Client: One helical glutamine on the target is hydrogen-bonded by two residues of this antibody Fv. The target is the FDX-ACB domain of human mitochondrial phenylalanine--tRNA ligase.

Target sequence: SKYPAVINDISFWLPSENYAENDFYDLVRTIGGDLVEKVDLIDKFVHPKTHKTSHCYRITYRHMERTLSQREVRHIHQALQEAAVQLLGVEGR

Starting antibody: VH: QVQLVQSGAEVKKPGASVKVSCKAFGYIDTRYALHWVRQAPGQGLEWVGWITPGTGSTRYAQKFQGRVTMTRDTSISTAYMELSRLRSDDTAVYYCARVSKRTLLGLDSWGQGTMVTVSS VL: DIQMTQSPSSVSASVGDRVTIACQASQYIGTLLNWYQQRPGKAPQLLIYKASSLHSGVPSRFSGSGSGTDFTLTINSLQPEDFATYYCQQTLLSPSTFGGGTKLEIK

In silico complex, binder last:
Amino acid sequence: SKYPAVINDISFWLPSENYAENDFYDLVRTIGGDLVEKVDLIDKFVHPKTHKTSHCYRITYRHMERTLSQREVRHIHQALQEAAVQLLGVEGR
Amino acid sequence: QVQLVQSGAEVKKPGASVKVSCKAFGYIDTRYALHWVRQAPGQGLEWVGWITPGTGSTRYAQKFQGRVTMTRDTSISTAYMELSRLRSDDTAVYYCARVSKRTLLGLDSWGQGTMVTVSS
Amino acid sequence: DIQMTQSPSSVSASVGDRVTIACQASQYIGTLLNWYQQRPGKAPQLLIYKASSLHSGVPSRFSGSGSGTDFTLTINSLQPEDFATYYCQQTLLSPSTFGGGTKLEIK
């Protein structure tokens, strides 16, 4: 695409069991659709005291035919955060 | 399949509180959020909020903020909704309903409903 | 908040008719739109999720279409058990909001 990207990160603590990265990628595809160019796992962190694992994903929002507004990206990104908490057992960071 | 069974009907006076329970049977996944939805007599559906049993995370509709508390006890697969400072317009059937990954955020299992009547 | 507007608020129809119910969102919601059926005295039941996917056990005479802001539920060849109230729901953002409902009555 010739149109600018909007990059947003999402971080969360994983549940102790039954987390799969593909479930998150599927969720991004379903909610973001054509507005999402790519998703990258950019960080993994294990908390030294609690032993919880955190993942940080970088989402590149870009449309093939127009410039995305900051408002519409914010809404999709927020929807993704809320859906992850409701379906994947993650806890927002 | 999950079955959601709610506590029985309640009659309350204005100013009181009510706590409705929702117990899950069958396939239970604490990652899936449980929603509360109410319906006043002859009226439509109104979203109250959700709780994710595994983490205890909650989200409430602004209208209920400060009056509603959603909790859970995962050891008995039961969620609770408590509504305080009741008024007559809180009279409604209160439903619990669950999402699942298969239907994304569709409420694919519903409790039978709990009638809460607030009368002076 | 995202407002969901259903039309019509009620409709009278005969067994065998085709009925169409509309739902419009006040802003873009993609395909994050569900449809529910509520028979008198019963809890709602999920019919359609993601705008057009039939929930398990729902008869094929039900279909959903639309994306963005405009959505339609269609019932082909109406049956006696279809006389109920139908609600749409958006699930993009909290608060998750329902349409006002469409009551389908037998003519």

What surrounds that glutamine?

Consultant: That is Q86, bonded to heavy A33 and heavy H35. Nearby, V85 and L87 offer nonpolar surface, while D23 and E82 form salt bridges with the antibody. Every structure here, and every gain, loss or neutral effect, is computed rather than measured. Numbering is sequential along each chain, and residues not marked heavy or light are the target's.

Client: Light G30 has no steady contact. What does light G30→Q do?

Consultant: It is predicted to be slightly advantageous and becomes the baseline, the design that further mutants build on and are compared with. The glutamine hydrogen-bonds to the I31 backbone, which probably explains the gain.

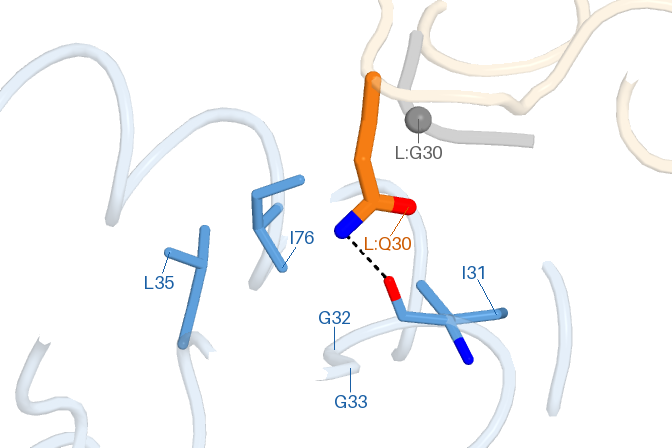
Light G30→Q near I31 and G32, with the old residue gray, the new orange and the target blue. These views use one predicted model apiece and draw its polar contacts as dashes; only those that persist from model to model count as bonds in the text.

Client: And heavy R31→Q? The arginine bonds to the N18 backbone and touches N18, L88 and G89.

Consultant: The replacement is predicted to be tolerated, leaving the baseline unchanged. Glutamine keeps L88 and bonds to the L87 backbone, apparently an even exchange.

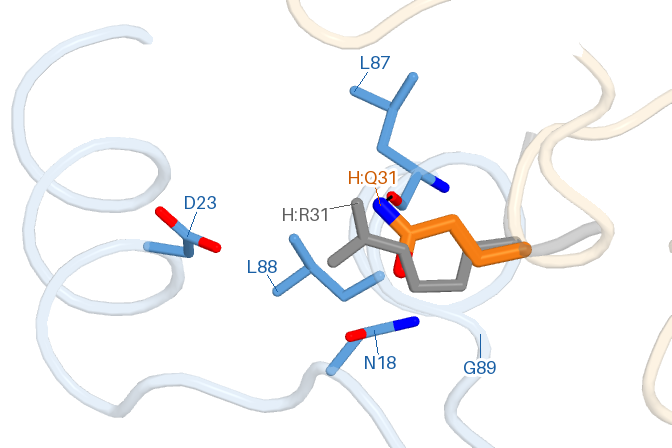
Heavy R31→Q beside N18, L87 and L88.

Client: Take heavy R31→W, W50→Q and T55→Y together. Heavy W50 lies against V85 and Q86, and heavy T55 grazes G89, V90 and E91.

Consultant: That mutant is predicted to be damaging. Heavy Y55 reaches W13, L14, K52 and E91, and heavy Q50 bonds to E82, but heavy W31 finds no steady partner. Losing the original arginine and tryptophan contacts may outweigh the additions.

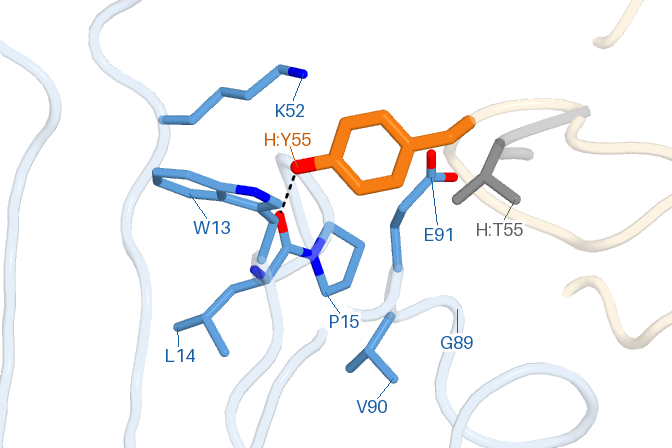
Heavy T55→Y among W13, L14, K52 and E91.

Client: What about heavy T52→H, heavy S100→I and light Q30→I? The threonine bonds to the V85 backbone, and the serine skims L87.

Consultant: Together they are predicted to be damaging. Heavy H52 meets Q86 and G89, and light I30 meets H75 and I76, but backbone bonds to V85, I31 and N18 disappear. The new packing seemingly fails to repay them.

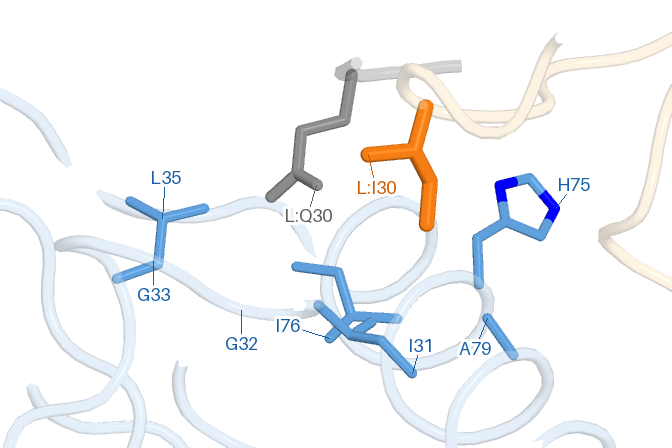
Light Q30→I near I31, H75 and I76.

Client: Suppose heavy S100→W accompanies light K50→T, whose lysine rests on T30.

Consultant: The pair is predicted to be neutral and is not kept. Tryptophan still only skims L87, and threonine scarcely reaches T30, suggesting that neither position contributes much.

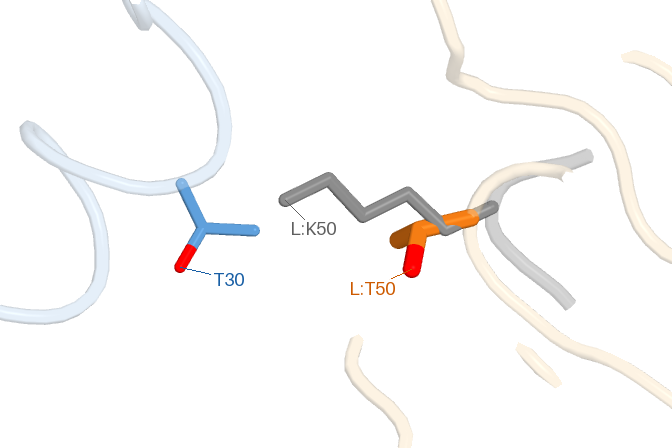
Light K50→T beside T30.

Client: Heavy S57 grazes V85 and E91, while heavy L104 contacts T30 and I31. How do heavy S57→I and L104→F fare?

Consultant: They are predicted to be advantageous, and both enter the baseline. Isoleucine settles against V85 and E91, while phenylalanine spans L27, T30, I31 and L87. Fuller nonpolar coverage is the likely reason, though this mutant cannot separate their contributions.

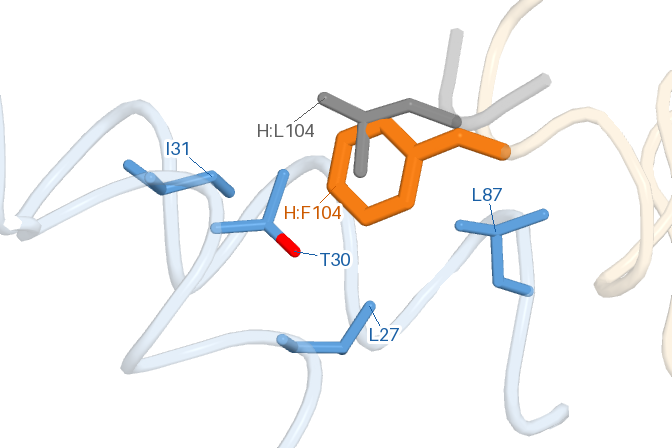
Heavy L104→F among L27, T30, I31 and L87.

Client: Then heavy I57→D, with light T31→I at a position lacking steady contact?

Consultant: This is predicted to be tolerated, so the baseline stands. Aspartate keeps V85 but leaves E91, isoleucine brushes T30, and heavy R59 loses its E82 salt bridge. The contacts do not explain why those losses cost so little.

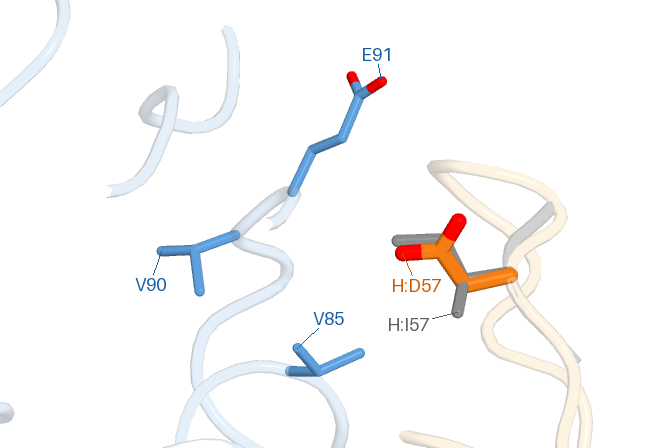
Heavy I57→D near V85, V90 and E91.

Client: What if light T31→I comes with heavy T52→V, replacing the threonine bonded to V85?

Consultant: The effect is predicted to be neutral, and neither is retained. Valine, similar in shape to threonine, nestles against V85, so packing may substitute for the hydrogen bond.

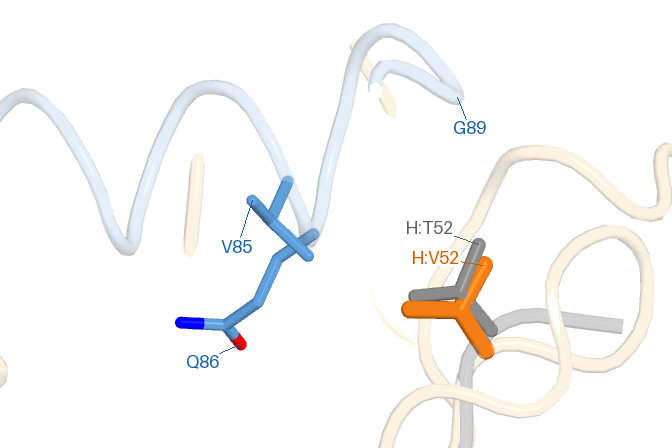
Heavy T52→V beside V85, Q86 and G89.

Client: Light L92 touches A79. What happens with light L92→F alone?

Consultant: It is predicted to be tolerated without displacing the baseline. The ring adds H75 and I76, while packing on N18 and T30 lapses elsewhere, perhaps cancelling the benefit.

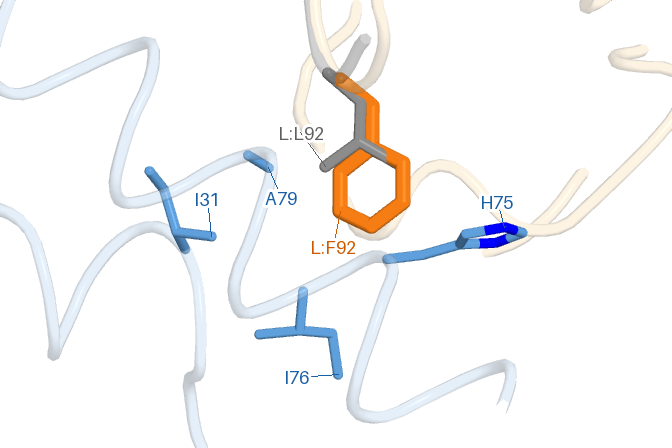
Light L92→F near H75, I76 and A79.

Client: Consider heavy F104→I, at the ring spanning L27, T30, I31 and L87, plus light Q27→S, where glutamine just reaches H75.

Consultant: These are predicted to be tolerated and are not carried forward. Isoleucine keeps only T30, and serine has no steady partner. New light-chain contacts with I76 and Q78 may compensate.

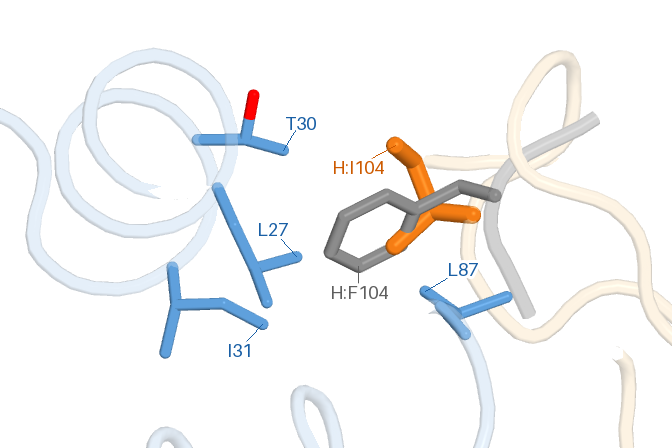
Heavy F104→I among L27, T30, I31 and L87.

Client: How about heavy F104→H with heavy R31→K, changing that ring and the arginine bonded to N18?

Consultant: That is predicted to be severely damaging. Lysine touches P15, L88 and G89 but drops the N18 bond, histidine merely grazes L87, and heavy K101 loses its D23 salt bridge. A polar ring probably suits this nonpolar patch poorly, though the lysine may share the blame.

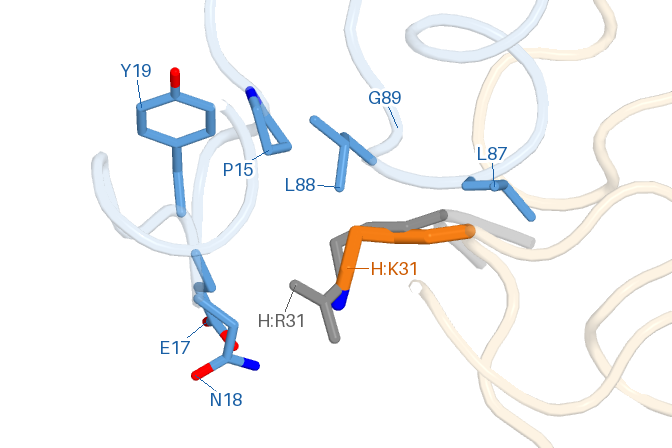
Heavy R31→K near P15, N18, L88 and G89.

Client: Heavy L105 sits against Q86 and L87. What of heavy L105→V with heavy I57→N, at the V85 and E91 contact?

Consultant: This mutant is predicted to be strongly damaging. Valine touches A83 and L87 but not Q86, asparagine only skims V90 and E91, and heavy T52 loses its backbone bond. Since aspartate is accepted at heavy 57, I suspect the shortened heavy 105, although nothing isolates it.

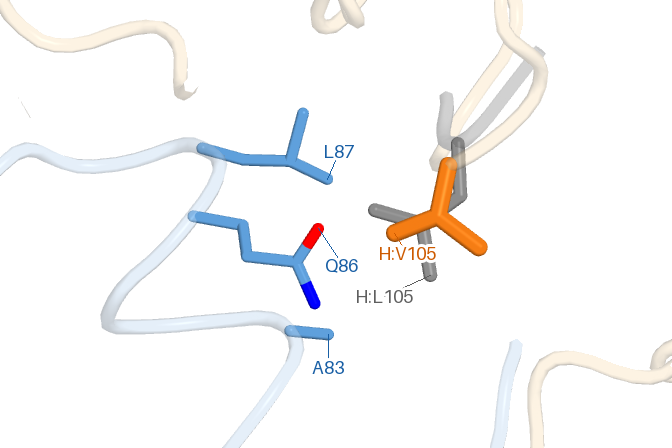
Heavy L105→V beside A83, Q86 and L87.

Client: And heavy W50→K, heavy R59→T and light K50→N? The originals respectively cover V85 and Q86, pair with E82, and touch T30.

Consultant: The combination is predicted to be highly damaging. Heavy K50 takes over the E82 salt bridge and touches Q86, but heavy T59 disengages and light N50 hardly reaches T30. V85 loses its contacts with heavy 50, 52 and 57, so the missing tryptophan is a plausible cause.

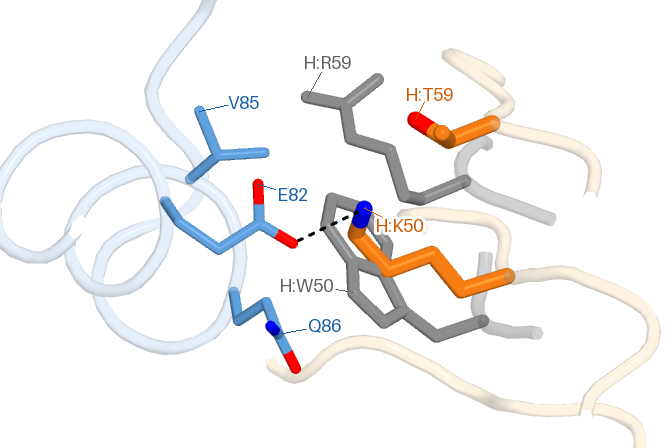
Heavy W50→K and R59→T near E82, V85 and Q86.

Client: Light L32 only brushes T30 and I31. What if light L32→V joins heavy T52→V, at the V85 bond?

Consultant: They are predicted to be neutral, and the baseline holds. The light valine contacts I31 and the heavy one V85, possibly balancing the backbone bonds lost at both target residues.

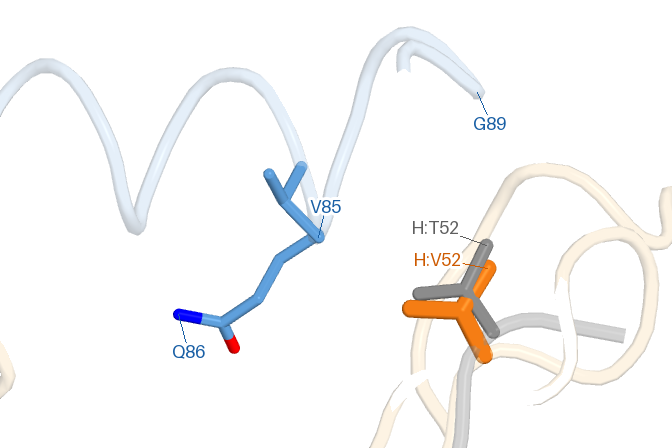
Heavy T52→V with V85, Q86 and G89.

Client: What does heavy F104→L do alone, returning that broadly packed ring to leucine?

Consultant: The reversal is predicted to be tolerated, though phenylalanine stays in the baseline. Leucine keeps T30 and I31, which apparently suffices. The earlier gain may therefore owe more to heavy I57, although the neutral aspartate mutant leaves that uncertain.

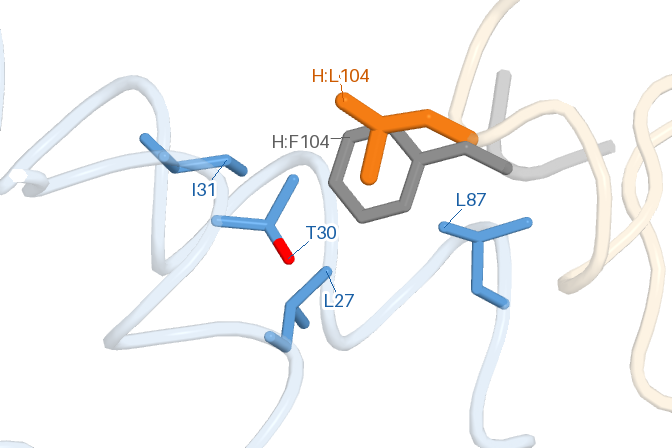
Heavy F104→L among L27, T30, I31 and L87.

Client: Suppose heavy T52→V, light L32→V and light L92→F are combined, where the originals bond to V85, brush T30 and I31, and touch A79.

Consultant: That is predicted to be advantageous, and all three enter the baseline. Heavy V52 rests on V85, light V32 only grazes I31, and light F92 covers I31, H75, I76 and A79. Light Q27 and Y28 also close on H75, the latter adding a backbone hydrogen bond, while light Q30 loses its I31 bond. Each replacement appears earlier in a neutral mutant, suggesting cooperation: perhaps the smaller light V32 makes room for the ring.

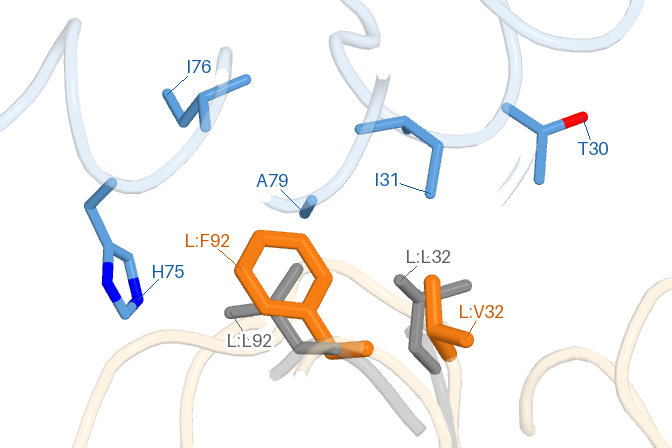
Light L92→F and L32→V near I31, H75, I76 and A79.

Client: Which design comes out best overall?

Consultant: That one, predicted to be far better than the start, with a confidently modelled interface. It carries heavy T52→V, S57→I and L104→F, and light G30→Q, L32→V and L92→F.

Final antibody: VH: QVQLVQSGAEVKKPGASVKVSCKAFGYIDTRYALHWVRQAPGQGLEWVGWIVPGTGITRYAQKFQGRVTMTRDTSISTAYMELSRLRSDDTAVYYCARVSKRTFLGLDSWGQGTMVTVSS VL: DIQMTQSPSSVSASVGDRVTIACQASQYIQTVLNWYQQRPGKAPQLLIYKASSLHSGVPSRFSGSGSGTDFTLTINSLQPEDFATYYCQQTFLSPSTFGGGTKLEIK

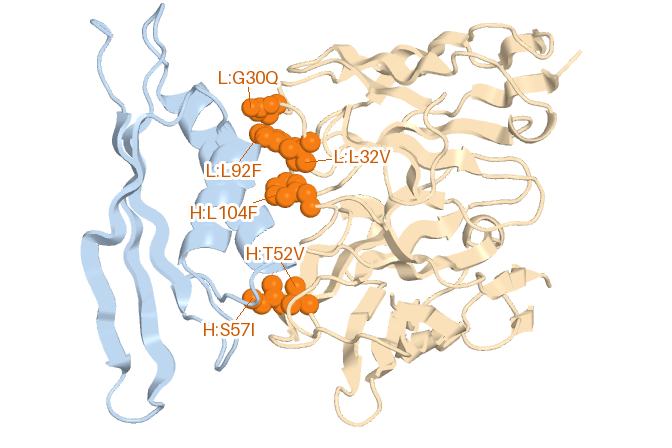
The whole complex, with the target pale blue, the antibody pale orange and the replaced side chains as orange spheres.

Client: So what does this target want from a binder?

Consultant: The predictions favor hydrogen bonds from heavy A33 and H35 to Q86, surrounded by nonpolar side chains: tryptophan at heavy 50, leucine at heavy 105, and valine and isoleucine at heavy 52 and 57 against V85. Heavy 104 accepts phenylalanine, leucine or isoleucine. Phenylalanine at light 92 suits the I31 and I76 patch when both new valines accompany it. At the edges, the best model keeps heavy R31 bonded to N18, heavy K101 paired with D23, and light S94 bonded to E82.

They disfavor polar residues at heavy 50, histidine at heavy 104 and a shorter heavy 105, though each warning comes from combined replacements. Extra contacts seem worth little when they cost established ones.